The target is ATP synthase subunit delta from Beijerinckia indica subsp. indica.

Target sequence: MGSVAVEETIVTGMAGRYAQALFSLAKESGTIDQVASDLQRLREIYRESEDLQRFIGSPAFSSEIQVKVLNALLNKVEITGLAANFIKLVAFKRRLFGLPKMIDDFNHLRDVEYGIVRATVTSAAPLKDEQLETLKGVLAAQGGGKSVEIAAKVDPALIGGLIVQLGSRMVDGSLKTKLNAIRTRMKEVG

Starting minibinder: NSEEEEEEIGGLRFNIKTGELTAPDKSTEEQLKDLEEIAKKLPKENREILMKIIKLIKKLDSQ

The predicted pose of the binder on its target:
Amino acid sequence: MGSVAVEETIVTGMAGRYAQALFSLAKESGTIDQVASDLQRLREIYRESEDLQRFIGSPAFSSEIQVKVLNALLNKVEITGLAANFIKLVAFKRRLFGLPKMIDDFNHLRDVEYGIVRATVTSAAPLKDEQLETLKGVLAAQGGGKSVEIAAKVDPALIGGLIVQLGSRMVDGSLKTKLNAIRTRMKEVG
Amino acid sequence: NSEEEEEEIGGLRFNIKTGELTAPDKSTEEQLKDLEEIAKKLPKENREILMKIIKLIKKLDSQ
Repeated sequence: MGSVAVEETIVTGMAGRYAQALFSLAKESGTIDQVASDLQRLREIYRESEDLQRFIGSPAFSSEIQVKVLNALLNKVEITGLAANFIKLVAFKRRLFGLPKMIDDFNHLRDVEYGIVRATVTSAAPLKDEQLETLKGVLAAQGGGKSVEIAAKVDPALIGGLIVQLGSRMVDGSLKTKLNAIRTRMKEVG
Repeated sequence: NSEEEEEEIGGLRFNIKTGELTAPDKSTEEQLKDLEEIAKKLPKENREILMKIIKLIKKLDSQ
């Protein structure tokens, strides 16, 4: 047994297997970004339509009806190719309820492929540009100098401090120390 | 046992790489008429849901 099983701790289960298969095919055909865009468009339609949400969540509809509905919808919005076929396969297998997680897992695999470290940062007040750049630097150093994407959020209910949520798990004592140092500076008046 | 790029789905062969699984040669309009006929045969609650989906699809913009 000489193989290394890495990167499966977060992308597992049924949704993970579907997402991994889709990602492999998209990478092989050079269509990762197109598939990501198509999945995002479907997600937007899904999020804005309570009727579509009810339809997908209802066990009363056969897989044949679900495939027919999705085929008509995807044709109407001109989503074709690998993404369209994947979505219809998921419907045929009666797994549409898992599609949001599959999309999340696909996007995570895409981030990993592109070397993107994605973090959500919550603070009591808007972060200054200087503070954001410092945070990006700390996170990039942990990822070996790769690209960093930060989604900054403000929660005034925080009395003080900083919450950092990482999309990928990187457990490192020096990272925690660096983040705590940044948090301490943000609490200090100066 | 082991499947690589093709699997059978409801009597159809599905090639994940090519992704072909649809009934060919139907326009969106024809597909929506088929769905309307299906809806007529469903219990009231399911029919109402499906008819709302058909209306949703008719309103979507092409990209």

Every structure and binding outcome here is a computed prediction, not a measurement.

## Mutant 1: I16P/L60T

Binder Ile16 rests on target Leu25, and binder Leu60 on target Ile45 and Val77. Does I16P/L60T help or hurt predicted binding, or is it neutral?

Result: Neutral, so the starting design remains the parent sequence. Pro16 makes no steady contact. Thr60 loses Ile45 but keeps Val77 and adds a backbone hydrogen bond to target Lys76, which may offset the lost packing.

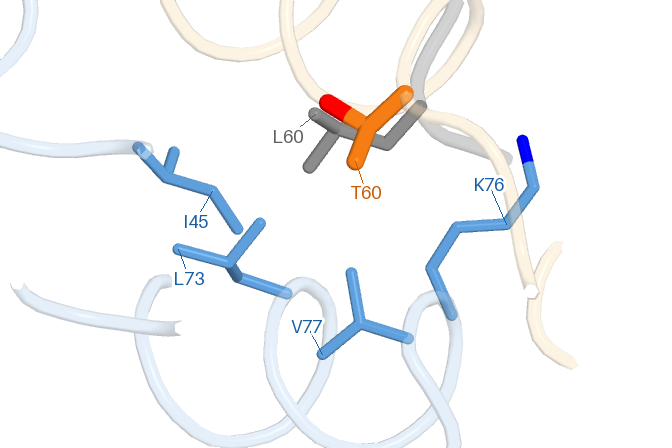
L60T near target Ile45, Leu73, Lys76 and Val77, with the old side chain gray, the new one orange and target residues blue. Dashes in these pictures mark polar contacts in a single prediction; the description keeps to bonds found in a majority of the models.

## Mutant 2: I9M/Q31S

Binder Ile9 touches target Phe92, while binder Gln31 hydrogen-bonds to target Asn71 and the backbone of Ala72. Does I9M/Q31S gain or lose predicted affinity?

Result: It loses affinity. Met9 adds target Ser63, Glu64 and Val67, and binder Glu7 reaches Phe92. Ser31 still touches Ala72 but loses both hydrogen bonds, probably because it is too short. Either mutation could be responsible.

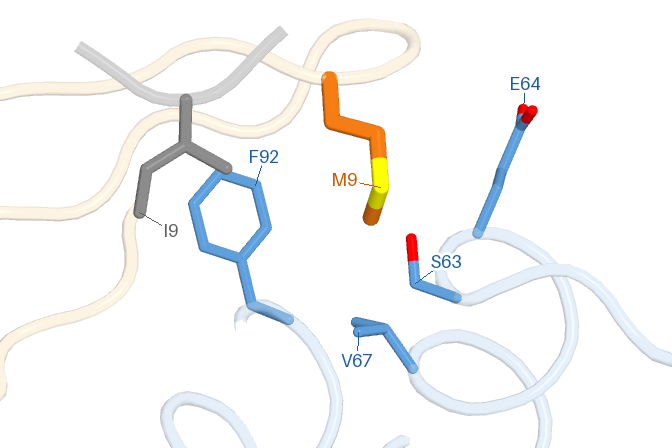
I9M near target Ser63, Glu64, Val67 and Phe92, with the old binder laid onto the new pose.

## Mutant 3: T22H/L35W

Binder Thr22 grazes target Asn71 and Lys88, and binder Leu35 lies against target Lys68 and Val69. What is the predicted consequence of T22H/L35W?

Result: Decline, and a steep one. No reliable binding arrangement emerges. Tryptophan may be too bulky for leucine's place, though His22 could contribute.

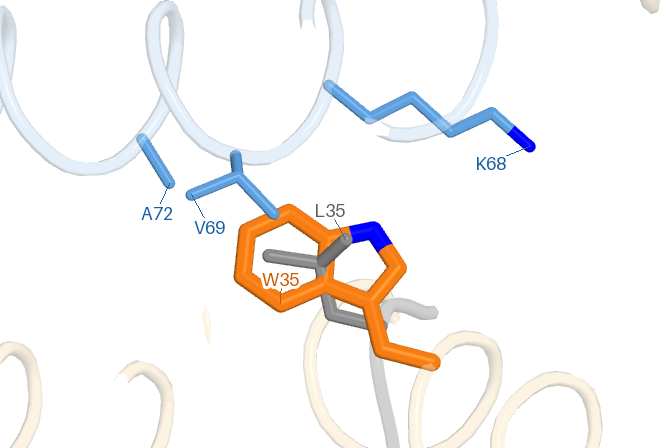
L35W near target Lys68, Val69 and Ala72.

## Mutant 4: A23L/S62A

Neither Ala23 nor Ser62 of the binder touches the target consistently. How would A23L/S62A change predicted engagement?

Result: It stays about the same. Leu23 meets target Asn71, Ala62 meets target Glu78, and binder Glu7 and Phe14 pick up target Phe92. These additions may be too peripheral to matter.

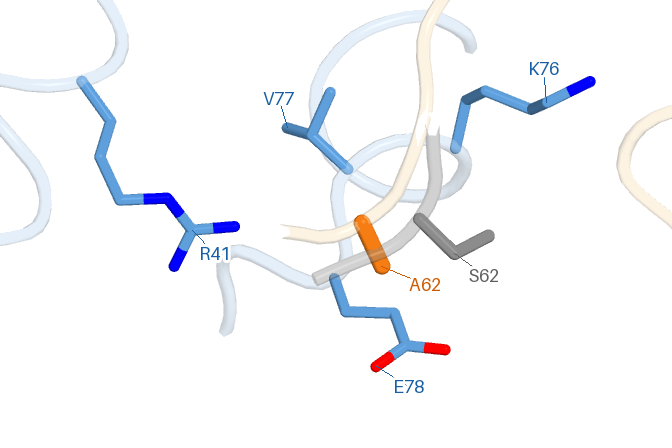
S62A near target Arg41, Lys76, Val77 and Glu78.

## Mutant 5: F14L/D61E

Binder Phe14 sits against target Leu89, and binder Asp61 brushes target Lys76. Is F14L/D61E predicted to be helpful, harmful or neutral?

Result: Neutral. Leu14 has no steady contact, and Glu61 only skims target Val77 while keeping the negative charge. The aromatic ring at 14 seems dispensable.

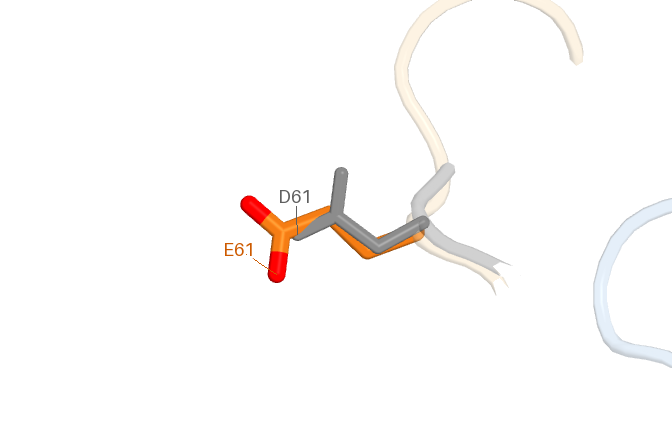
D61E, with no target residue close enough to draw.

## Mutant 6: K52L/I57M

Binder Lys52 touches target Asp51, close to the like-charged Arg54. Binder Ile57 nestles against target Ala72, Leu73 and Lys76. Does predicted affinity rise or fall with K52L/I57M?

Result: It falls sharply, and the complex can't be modelled with confidence. Leucine removes a possible repulsion from Arg54 but also any attraction to Asp51, and flexible methionine may fit less snugly than branched isoleucine.

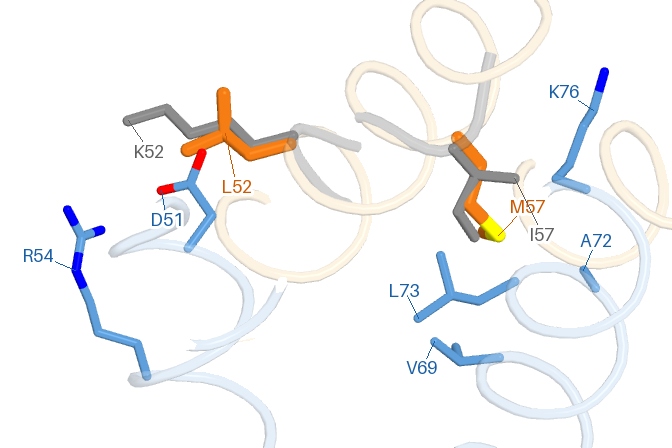
K52L and I57M near target Asp51, Arg54, Val69, Ala72, Leu73 and Lys76.

## Mutant 7: I53W/K58W

Binder Ile53 contacts target Asp51, Leu52 and Phe55, while binder Lys58 just reaches target Lys76. What verdict describes the predicted effect of I53W/K58W?

Result: Decline, by a wide margin. The binder's placement becomes uncertain. Crowding at 53, the more closely packed position, is a plausible cause.

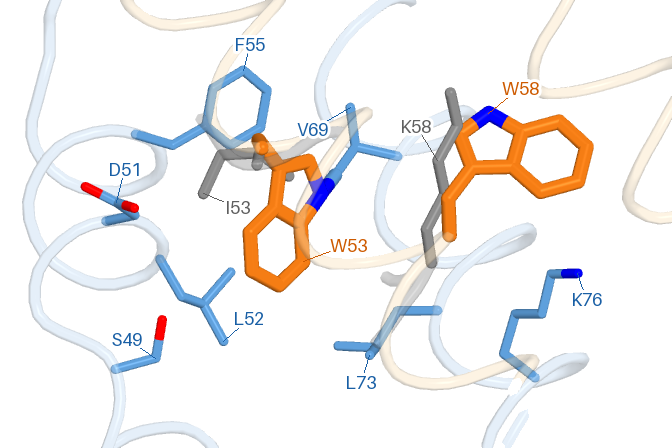
I53W and K58W near target Ser49, Asp51, Leu52, Phe55, Val69, Leu73 and Lys76.

## Mutant 8: L60M/S62D

Binder Leu60 leans on target Ile45 and Val77, and binder Ser62 has no regular partner. What would L60M/S62D do to modelled engagement?

Result: It weakens engagement. Met60 shifts to target Leu73 and Lys76, and Asp62 makes no steady contact. Losing Val77, which threonine kept, may matter, as may the new negative charge near target Glu78.

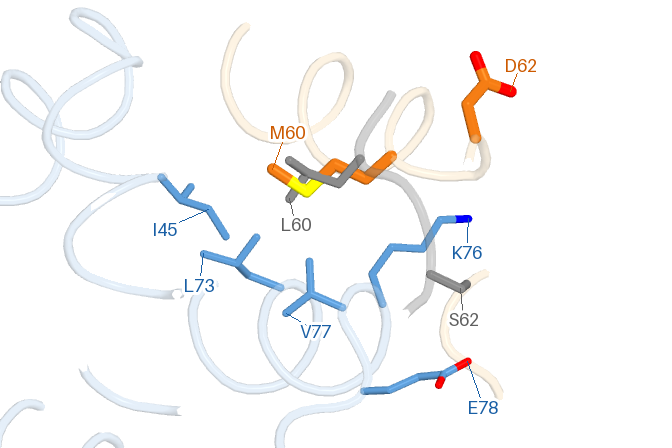
L60M and S62D near target Ile45, Leu73, Lys76, Val77 and Glu78.

## Mutant 9: K52Y/I57Q

Binder Lys52 lies on target Asp51, and binder Ile57 on target Ala72, Leu73 and Lys76. How does K52Y/I57Q rate in prediction: helps, hurts or neutral?

Result: It hurts badly, leaving no dependable docking position. Polar glutamine probably suits this mostly greasy patch poorly, but the lysine is lost again too, so the causes can't be separated.

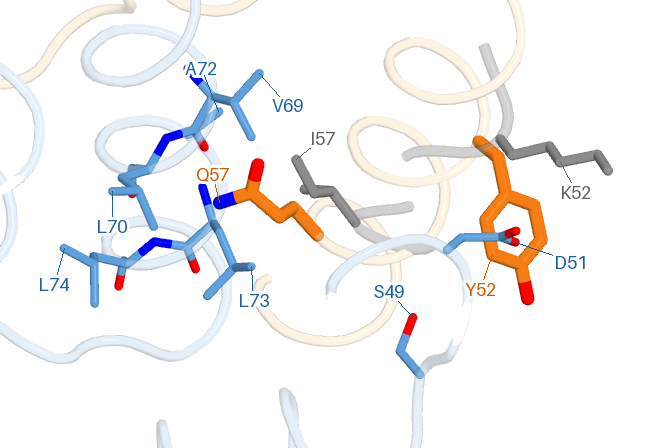
K52Y and I57Q laid onto the parent's pose, near target Ser49, Asp51, Val69, Leu70, Ala72, Leu73 and Leu74.

## Mutant 10: F14L/L50A

Binder Phe14 contacts target Leu89, and binder Leu50 lightly touches target Phe55, Phe61, Ile65 and Val69. Is F14L/L50A expected to gain or lose affinity?

Result: It loses a great deal, with no convincing complex. F14L was tolerated in mutant 5, which points to L50A. Despite its light contacts, leucine may fill a hydrophobic space or support the binder's own fold.

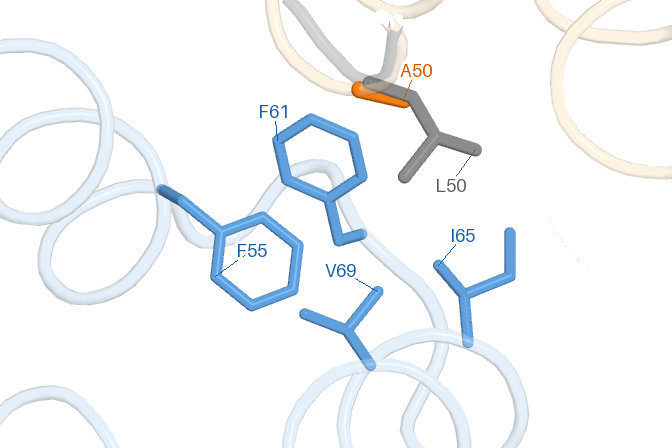
L50A near target Phe55, Phe61, Ile65 and Val69.

## Mutant 11: N46F/I57W

Binder Asn46 touches target Phe61, and binder Ile57 meets target Ala72, Leu73 and Lys76. How would you sum up the predicted effect of N46F/I57W?

Result: Decline, a severe one. The modelled placement is unreliable. Every mutant that replaces Ile57 has fallen this far, suggesting a shape-specific fit, although each carries a second mutation.

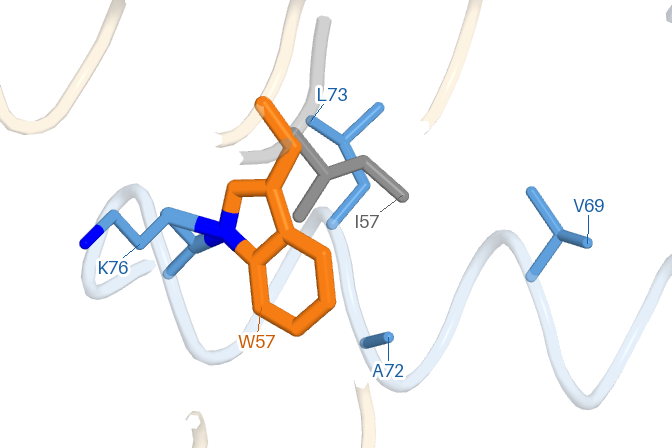
I57W near target Val69, Ala72, Leu73 and Lys76.

## Mutant 12: N46Q/I49L

Binder Asn46 and Ile49 both touch target Phe61, and Ile49 also touches target Phe55. How does N46Q/I49L alter predicted engagement?

Result: It strengthens engagement, and this mutant becomes the parent sequence. Gln46 adds target Ala60, and Leu49 adds target Asp51 and Arg54, with both phenylalanines retained. Elsewhere, binder Leu21 gains a backbone hydrogen bond to target Lys88, and binder Leu56 meets target Leu52. Glutamine's extra length and leucine's different branching probably cover the patch more fully, though the credit can't be divided.

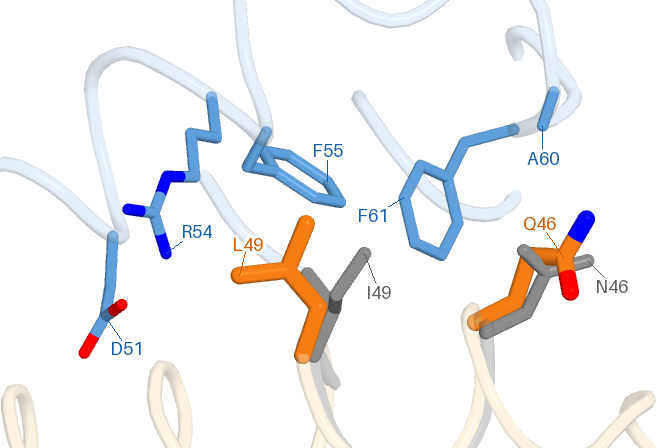
N46Q and I49L near target Asp51, Arg54, Phe55, Ala60 and Phe61.

## Mutant 13: L50W/I53W

Binder Leu50 skims target Phe55, Phe61, Ile65 and Val69, and binder Ile53 presses on target Asp51, Leu52 and Phe55. Should we expect L50W/I53W to help, hurt or do neither?

Result: It hurts predicted binding greatly, and no trustworthy arrangement is found. Two tryptophans one helical turn apart probably overfill the space.

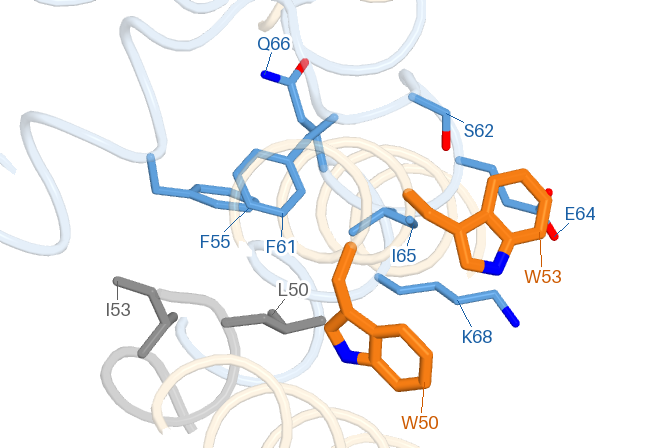
L50W and I53W laid onto the parent's pose, near target Phe55, Phe61, Ser62, Glu64, Ile65, Gln66 and Lys68.

## Mutant 14: F14R/L21V

In the current parent sequence, Phe14 has no steady target contact. Binder Leu21 touches target Lys88, Leu89 and Phe92, with a backbone hydrogen bond to Lys88. Does F14R/L21V lose or gain predicted affinity?

Result: It gains affinity and becomes the parent sequence, keeping N46Q/I49L. Arg14 has no steady contact either, and Val21 retains only Phe92. However, binder Arg13 now meets target Ala21, and binder Ile16 adds target Ala21 and Leu22. The benefit may be indirect, through better seating of the binder's first helix.

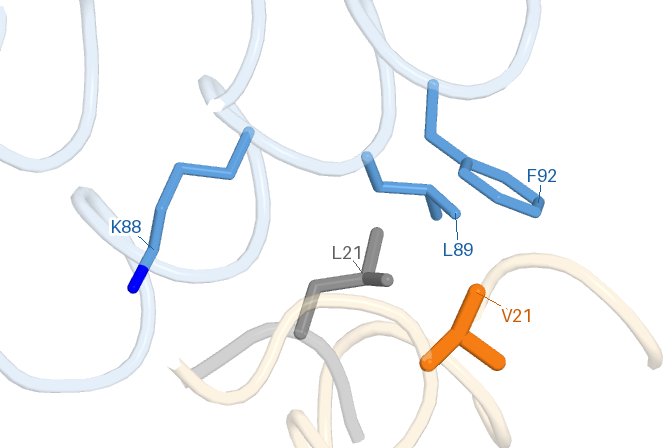
L21V near target Lys88, Leu89 and Phe92.

## Mutant 15: I54V/D61P

Binder Ile54 has no lasting target contact, and binder Asp61 grazes target Lys76 and Val77. What effect is predicted for I54V/D61P?

Result: None, roughly. Val54 and Pro61 contact the target as little as their predecessors, while binder Gln63 picks up target Glu78. Proline is probably tolerated because the helix is about to end.

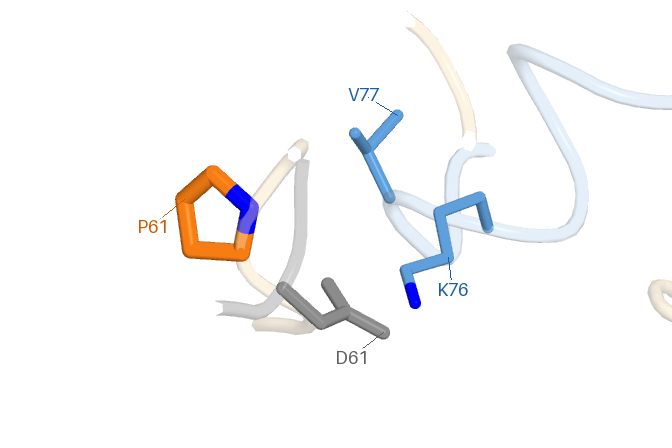
D61P near target Lys76 and Val77.

## Mutant 16: L32R/L49V

Binder Leu32 brushes target Ala72, and binder Leu49 spans target Asp51, Arg54, Phe55 and Phe61. How would L32R/L49V affect computed engagement?

Result: It weakens engagement. Arg32 makes no steady contact, Val49 keeps only the phenylalanines, and binder Glu8 stops packing against target Arg17. Valine, like isoleucine, seems to lack leucine's reach, though Arg32 may share the blame.

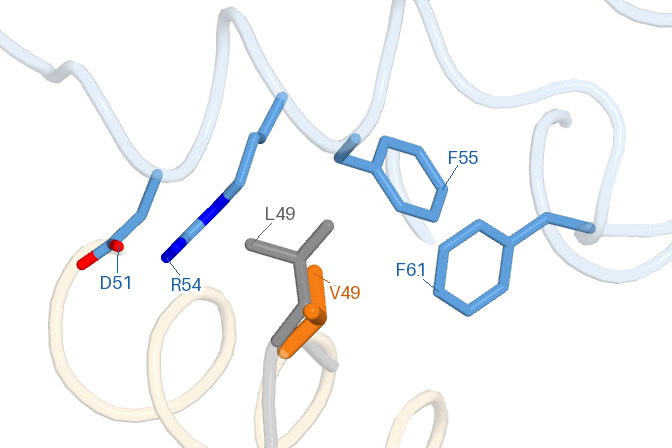
L49V near target Asp51, Arg54, Phe55 and Phe61.

## Mutant 17: L12T/G19T

Binder Leu12 rests on target Tyr18 and Ala21, and binder Gly19 just reaches target Asn85. Is L12T/G19T a help, a hindrance or neutral in the prediction?

Result: Neutral. Thr12 keeps both partners. Thr19 touches target Asn85 and Lys88 and makes a backbone hydrogen bond to Asn85, but binder Val21 loses target Phe92. These changes may cancel.

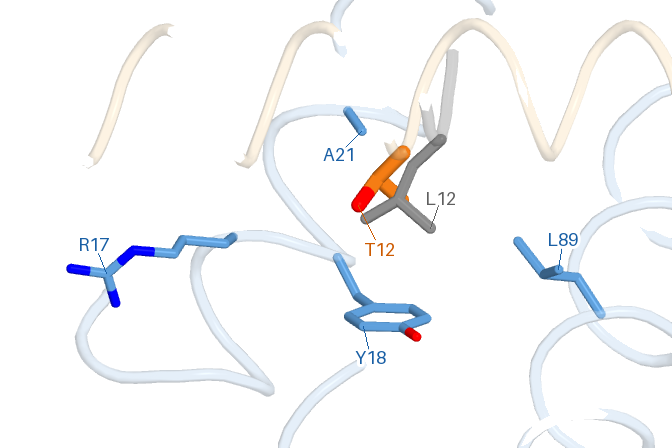
L12T near target Arg17, Tyr18, Ala21 and Leu89.

## Mutant 18: E8R/Q31F

Binder Glu8 forms a salt bridge with target Arg17, and binder Gln31 hydrogen-bonds to target Asn71. Does E8R/Q31F gain or lose predicted affinity?

Result: Neither, to any clear degree. Arg8 loses the salt bridge, and Phe31 trades its hydrogen bond for packing against target Lys68, Asn71 and Ala72. Binder Lys26 and Thr28 gain hydrogen bonds to target Asn75 and Lys76, respectively, and binder Ile53 reaches target Val69, while binder Leu60 loses target Leu73. The new contacts plausibly balance the losses.

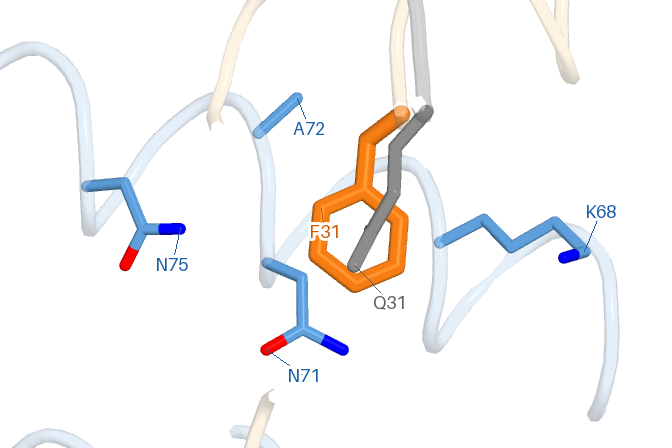
Q31F near target Lys68, Asn71, Ala72 and Asn75.

## What this target wants

The best design is mutant 14, carrying F14R/L21V/N46Q/I49L. It is predicted to bind far better than the start, with a confidently modelled interface.

Final sequence: NSEEEEEEIGGLRRNIKTGEVTAPDKSTEEQLKDLEEIAKKLPKEQRELLMKIIKLIKKLDSQ

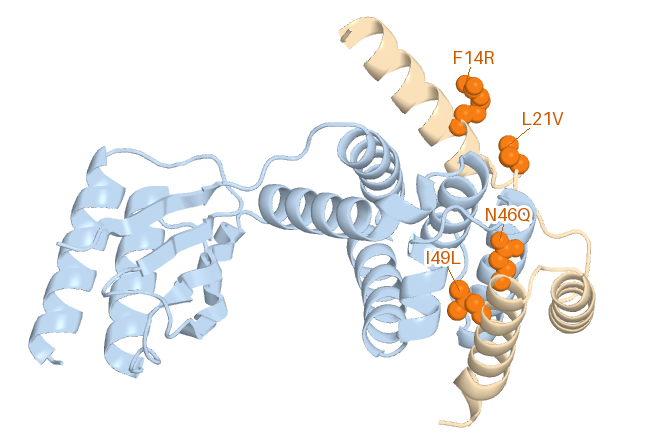
The final complex, with the target pale blue, the binder pale orange and side chains that differ from the start as orange spheres.

The predictions favor medium-sized aliphatic side chains along the binder's third helix: Leu49, Leu50 and Ile53 around target Phe55, Ile57 against target Leu73, and Leu60 against target Val77. Gln46 extends this face to target Ala60 and Phe61, and Lys52 beside target Asp51 appears worth keeping.

On the second helix, binder Leu35 and Ile38 cover target Ile65, Lys68 and Val69. Position 31 seems to accept glutamine's hydrogen bond or phenylalanine's packing, while the mutant with small serine fares worse.

On the first helix, binder Ile16 settles among target Ala21, Leu22, Leu25, Phe86 and Leu89. Binder Glu8 and Arg13 form salt bridges with target Arg17 and Glu28, though the first appears replaceable. Binder positions 12, 14, 19, 23, 54 and 61 tolerate the changes tried.

Since mutations came in pairs, individual verdicts remain inferences. The predictions favor avoiding tryptophan at binder positions 35, 50, 53 and 57, smaller side chains at 49 and 50, and replacements for Ile57.